Designing a helical minibinder for an NYN domain

How does a binder rich in arginine and phenylalanine settle on a surface where oily side chains lie among acids and bases? It must cover the nonpolar patches without stranding the charges beside them. This problem is posed by an NYN domain-containing protein from a Chloroflexota bacterium.

The target: MASSSHCGSSRRCVPRSSTRSFSSPLWPTSTRRWCPSACSTCGSSSRVERLIVDGYNVIHAWPSLKRLLSEASLEAARDKLVERVGVLGMISGESVTVVFDAHHSNAMANSEETVEGVRVVFTRRGHSADHAIERIAYAASNSGDIITVATSDRFQRDLVRGMGGAVISALELERRVTEAESEMTRRVKRYQ

The starting binder, of 93 residues: SLFRALRRARSSRSFRRAIRRILRFIRRLMRRRRYSRSVRRRFRFFRRMFRQLRRRARRAARSGNRDYLRFILFLFRFLLYRLRRYLRRIRRQ

A model of the two together, with the target as the first chain:
Amino acid sequence: MASSSHCGSSRRCVPRSSTRSFSSPLWPTSTRRWCPSACSTCGSSSRVERLIVDGYNVIHAWPSLKRLLSEASLEAARDKLVERVGVLGMISGESVTVVFDAHHSNAMANSEETVEGVRVVFTRRGHSADHAIERIAYAASNSGDIITVATSDRFQRDLVRGMGGAVISALELERRVTEAESEMTRRVKRYQ
Amino acid sequence: SLFRALRRARSSRSFRRAIRRILRFIRRLMRRRRYSRSVRRRFRFFRRMFRQLRRRARRAARSGNRDYLRFILFLFRFLLYRLRRYLRRIRRQ
Repeated sequence: MASSSHCGSSRRCVPRSSTRSFSSPLWPTSTRRWCPSACSTCGSSSRVERLIVDGYNVIHAWPSLKRLLSEASLEAARDKLVERVGVLGMISGESVTVVFDAHHSNAMANSEETVEGVRVVFTRRGHSADHAIERIAYAASNSGDIITVATSDRFQRDLVRGMGGAVISALELERRVTEAESEMTRRVKRYQ
Repeated sequence: SLFRALRRARSSRSFRRAIRRILRFIRRLMRRRRYSRSVRRRFRFFRRMFRQLRRRARRAARSGNRDYLRFILFLFRFLLYRLRRYLRRIRRQ
């Protein structure tokens, strides 16, 4: 019935604002449910499933993207990656973020845009994708989200698994994307 | 006190020293006692993480990436806390 009835009314919950927890309360893998009722999103989408992708790692791992990089351009390879993982996001319901290093940028700040429902992050000059991926994964885990990171980096694997998240390889990501594309095709055929 | 001293590492040099100390501590601990396979696997995990943090801190320092270095130091302190709690738990066995 009423979607908000599960939230209960006025609970004295954290965060009450200020007395904010220390920044490293523990490596929480479960929600820091500071207030299940005060957070009207507690019921439906309080646990977002997130996929975080090391963009250039994947471009160099997928033969089709590696070819596109060498035969066309870096931008073409990036656009294609974002397009393909966007289909996966639509099918799986995961919130997808792809992170790229600033190869040719003098940017003084990270930039971020949404492309086809995919969050695309370009790091600022002098900052690696590793830092951004690790920070984004930590923040998502601390918020109680369910995270998967597509990376071949051993440290990121250990970090993410230590937070209770999952890690997949670039090749496993490719398999999932391919399966999602097939499923999308099937859904389109059903509605015709 | 060891853990308190290690938590104060602030520079890349002091951080590398702190890493060396904690790795030596874990190595000595593993030699002195006979632990189960799962406990030894957990110690190897901690050692691997500390080594990887050292590598990342060195990279961050060379590139002048102070925000990343700060994040690495935060992760180091968190990992020390987790190790301390783990050690307390296995001592009560």

All structures and binding effects here come from computer modelling, and none is measured. The binder's third and fourth helices initially face the target's Trp27, Tyr138, Phe155 and Leu159, along with acids such as Glu134 and Asp158. Each mutant is built from and compared with the reference, the best design so far.

1. In which direction does p.Leu53Met push predicted binding? Upward. In the binder's third helix, leucine touches the target's Phe155, while methionine also reaches its Trp27. The longer, flexible chain probably spans these rings better, although the pose shifts and other contacts change too. This mutant becomes the reference.

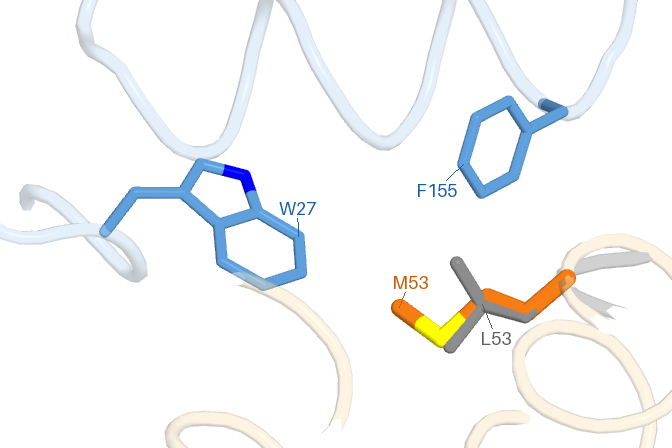
The p.Leu53Met site near target Trp27 and Phe155, with the old side chain gray, the new one orange and target residues blue. Throughout, dashed lines are the polar contacts of just the one model drawn; the discussion ignores those that don't recur across predictions.

2. Does p.Gln52Leu help or hurt in the model? It hurts badly. Glutamine in the third helix lies against target Phe155, and leucine keeps that contact while adding Arg154. Extra contact evidently is not enough; a polar amide may suit the charged surroundings better than a hydrocarbon.

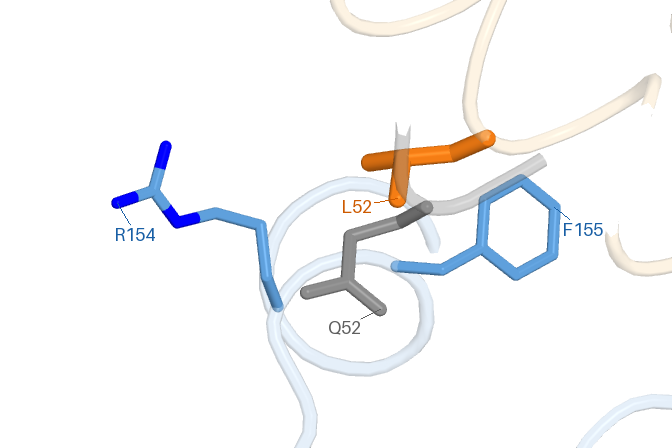
The p.Gln52Leu site with target Arg154 and Phe155.

3. Which way does predicted affinity move with p.Gln52Leu + p.Arg82Asn + p.Arg89Glu? Downward. Leu52 again meets target Phe155. In the fourth helix, Asn82 trades arginine's hydrogen bond to the backbone of target Pro25 for one to neighboring Leu26, while position 89 has no lasting partner either way. The drop is smaller than with Leu52 alone, but we cannot say which added mutation softens it.

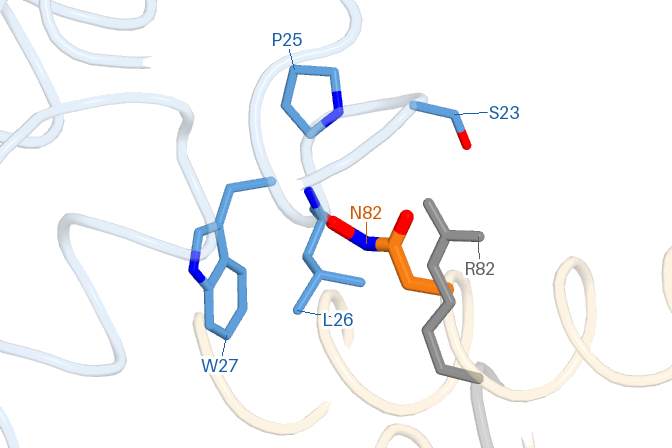
The p.Arg82Asn site with target Pro25, Leu26 and Trp27.

4. Where does p.Arg42Val + p.Met49Leu + p.Leu75Ile push computed binding? Upward. Val42 grazes target Leu26 and Trp27, where arginine had no stable contact. Position 49 exchanges Trp27 for target Leu159, keeping Phe155 and Asp158, and position 75 moves from Trp27 to Tyr138. In the shifted pose, binder Gln52 hydrogen-bonds to Asp158, and binder Phe45 reaches Arg161 and Gly162. Branched side chains may seat the helices better, but no single mutation can claim the gain. All three pass into the reference.

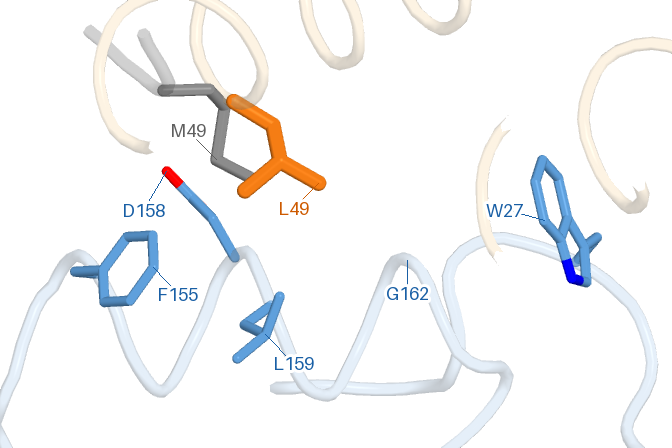
The p.Met49Leu site with target Trp27, Phe155, Asp158 and Leu159.

5. Is p.Leu69Ile + p.Arg70Glu + p.Arg82Asn expected to help or hurt? It hurts. Positions 69 and 70 make no consistent target contact before or after. Arg82 lies against target Trp27 and Met163 and hydrogen-bonds to the backbone of Gly162 and Met163, whereas the shorter asparagine touches only target Leu26. Lost reach is a plausible cause, though the mutations come together and the pose moves.

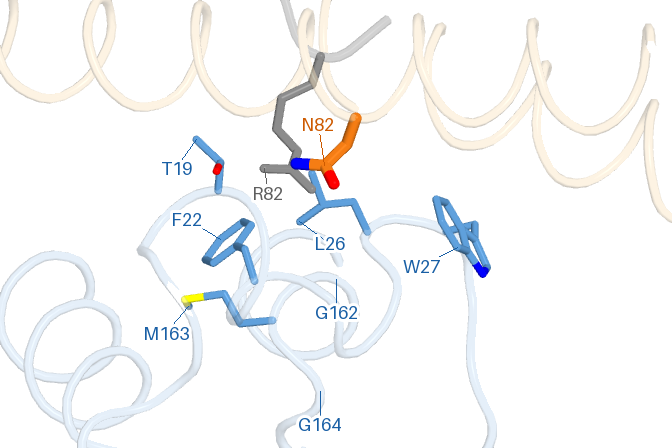
The p.Arg82Asn site with target Leu26, Trp27, Gly162 and Met163.

6. Which direction does modelled affinity take with p.Phe74Glu? Upward. Phenylalanine in the fourth helix rests against target Tyr138. Glutamate preserves that contact and adds a hydrogen bond, as a carboxylate readily does with a phenolic hydroxyl. That seems to outweigh binder Arg82 losing its bond to Gly162. The reference now carries Glu74.

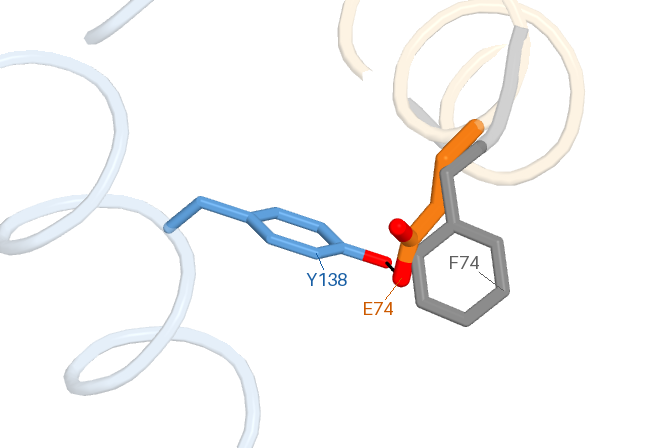
The p.Phe74Glu site with target Tyr138.

7. In which direction does p.Phe45Leu + p.Leu49Phe + p.Arg56Lys push predicted binding? Sharply downward. Phe45 spans target Leu26, Asp158, Arg161 and Gly162, but leucine retains only Leu26. Phe49 adds target Trp27 to its partners. Lys56 keeps the salt bridge to Glu134 while swapping Asp153 for Asp130. The pose shifts, and the lost coverage at position 45 is one suspect among these third-helix mutations.

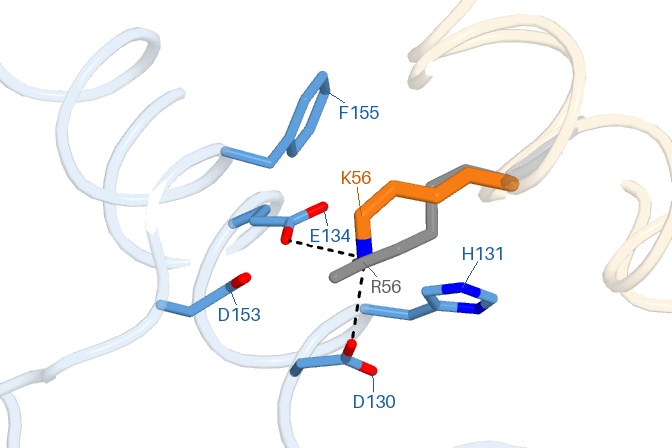
The p.Arg56Lys site with target Asp130, Glu134, Asp153 and Phe155.

8. Does p.Leu83Glu help or hurt the computed binding? It hurts. Leucine in the fourth helix only brushes target Trp27, while glutamate hydrogen-bonds to it. Meanwhile, binder Arg82 loses Trp27 and binder Phe78 loses Met163. The new bond may not repay those losses and the cost of stripping water from a charge.

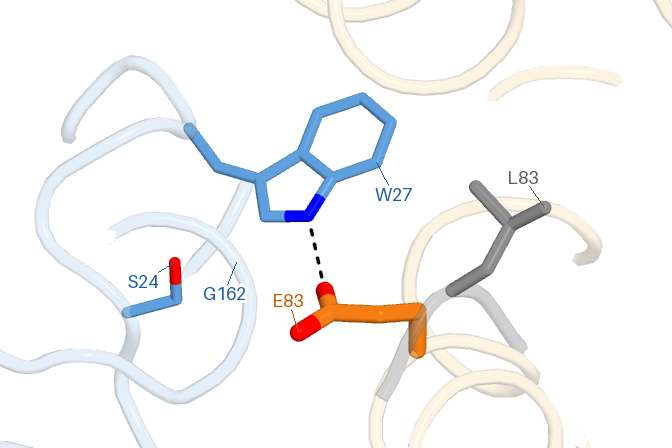
The p.Leu83Glu site with target Ser24, Trp27 and Gly162.

9. Which way does expected affinity move with p.Glu74Tyr? Downward. Tyrosine hardly reaches target Tyr138, and glutamate's hydrogen bond disappears, although binder Arg82 regains its bond to Gly162. With both aromatic residues trailing glutamate, this position appears to prefer a flexible hydrogen-bond acceptor.

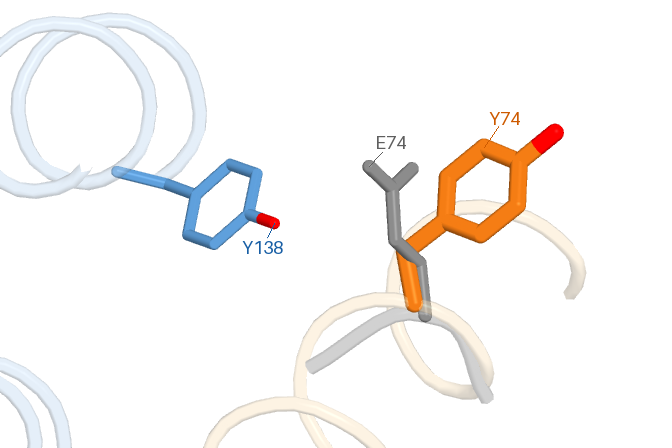
The p.Glu74Tyr site with target Tyr138.

10. Where does p.Leu79Phe push modelled binding? Nowhere much; it stays about level. Leucine in the fourth helix touches target Gly162, and the larger ring adds Leu159. However, binder Leu49 loses Leu159 and Glu74 loses its hydrogen bond, so gains and losses may cancel. The reference keeps leucine.

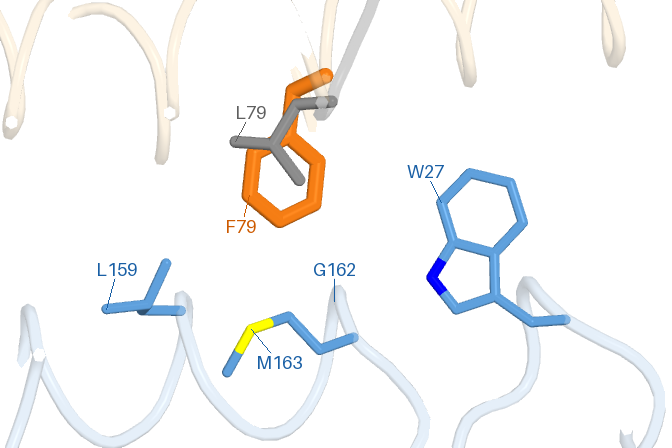
The p.Leu79Phe site with target Leu159 and Gly162.

11. Is p.Leu49Met + p.Phe71Asn + p.Leu83Tyr predicted to help or hurt? It hurts greatly. The model cannot place this mutant reliably, so its new contacts are unknown. In the reference, Leu49 meets target Phe155, Asp158 and Leu159, Leu83 skims target Trp27, and Phe71 covers Glu134, Arg135 and Tyr138. Replacing that broad ring with a small amide could be costly, but it is never tested alone.

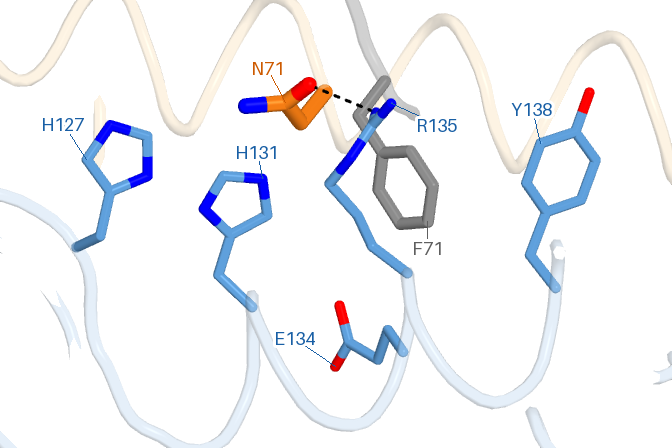
The p.Phe71Asn site with target Glu134, Arg135 and Tyr138.

12. Which direction does computed affinity take with p.Val42Ile + p.Phe46Tyr + p.Arg56Leu? Steeply downward. Position 42 loses its faint touch on target Leu26, and Tyr46 also loses Leu26 while keeping target Trp27. Leu56 still meets Phe155 but cannot form arginine's salt bridges to Glu134 and Asp153. Leaving those target acids unpaired is a likely contributor, though the blame may be shared.

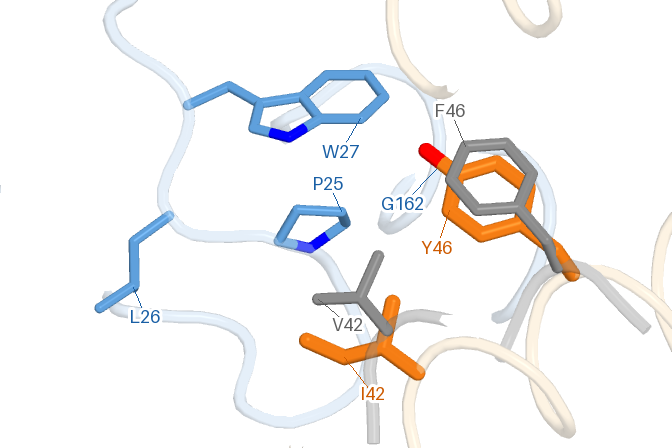
The p.Val42Ile and p.Phe46Tyr sites with target Leu26 and Trp27.

13. In which direction does p.Phe78Tyr push predicted binding? Neither, to any real extent. The fourth-helix ring keeps target Tyr138 and Met163, adds target Trp34 and gains a hydrogen bond to Ser141. The contacts do not explain why this brings no clear benefit. Phenylalanine stays.

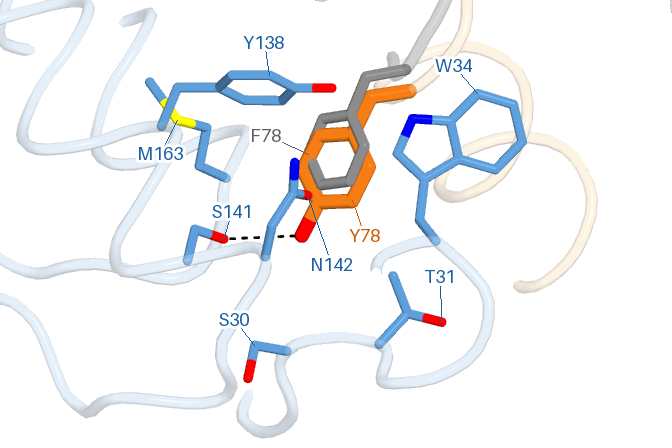
The p.Phe78Tyr site with target Trp34, Tyr138, Ser141 and Met163.

14. Does p.Phe45Trp + p.Asp67Asn + p.Arg85Pro help or hurt in the model? It hurts severely. Trp45 keeps phenylalanine's partners, adds target Trp27 and hydrogen-bonds to the Asp158 backbone. Position 67 retains its backbone bond to Arg135, and Pro85 removes a positive charge near target Arg32. These changes look harmless, but proline lacks the backbone NH that a helix needs and may disturb the fourth helix. The three effects cannot be separated.

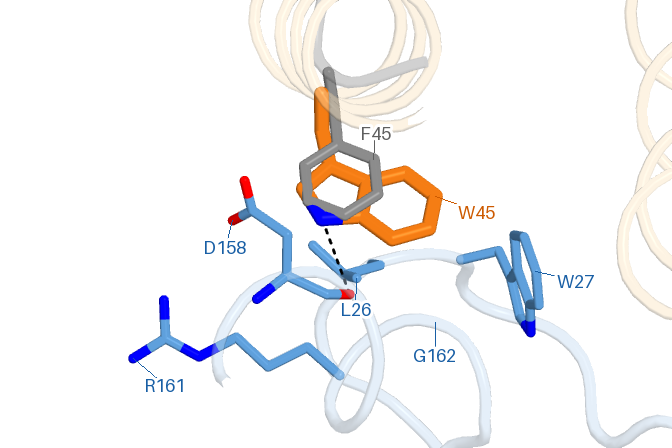
The p.Phe45Trp site with target Leu26, Trp27, Asp158, Arg161 and Gly162.

15. Which way does expected affinity move with p.Tyr68Leu? Downward. Tyrosine in the fourth helix lies against target His131 and Glu134 and hydrogen-bonds to the latter. Leucine keeps only His131, suggesting that the ring's reach, its hydroxyl or both matter here.

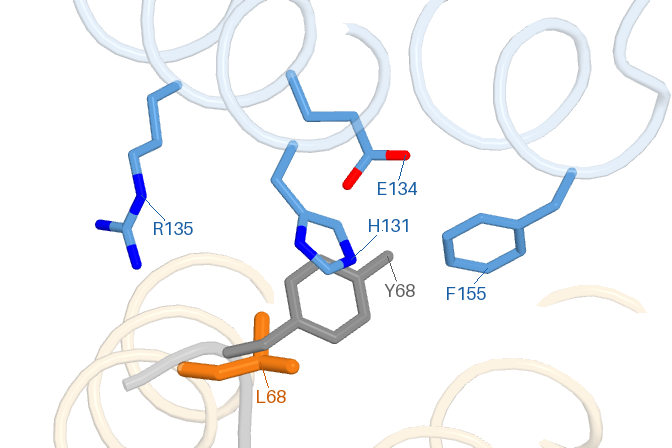
The p.Tyr68Leu site with target His131 and Glu134.

The best design is therefore the sixth mutant, carrying p.Arg42Val + p.Met49Leu + p.Leu53Met + p.Phe74Glu + p.Leu75Ile. It is predicted to bind far better than the starting binder, and its interface is modelled with confidence.

Its sequence: SLFRALRRARSSRSFRRAIRRILRFIRRLMRRRRYSRSVRRVFRFFRRLFRQMRRRARRAARSGNRDYLRFILEIFRFLLYRLRRYLRRIRRQ

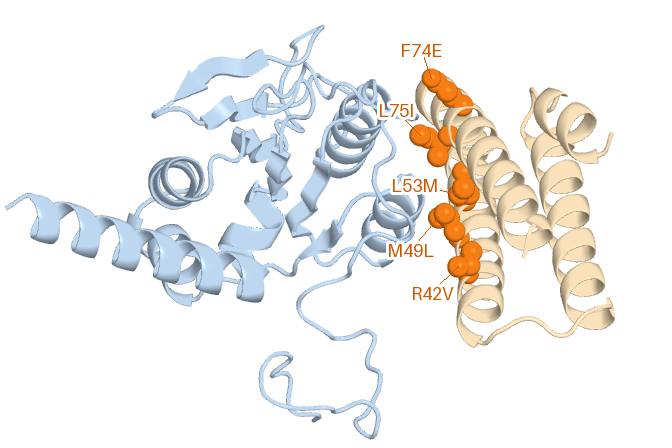
The final complex, with the target pale blue, the binder pale orange and side chains that differ from the start as orange spheres.

What, then, does this target want from a binder? The predictions favor nonpolar cover for its Phe155 and Leu159, supplied by Met53 and, as part of a joint change, Leu49 and Ile75. Binder rings at 45, 46, 71 and 78 extend that cover, and either phenylalanine or tyrosine serves at 78. Single mutations support polar partners around this core: Gln52 for target Asp158, Tyr68 for Glu134 and Glu74 for Tyr138. Less directly, the models favor long arginines at 56, bridging target Glu134 and Asp153, and at 82, reaching the Met163 backbone.

They disfavor leucine at 52 or 68, an aromatic ring at 74, glutamate at 83 and, tentatively, proline within the fourth helix. An added contact or hydrogen bond is no guarantee of better predicted binding, so weigh each against what the neighboring residues give up.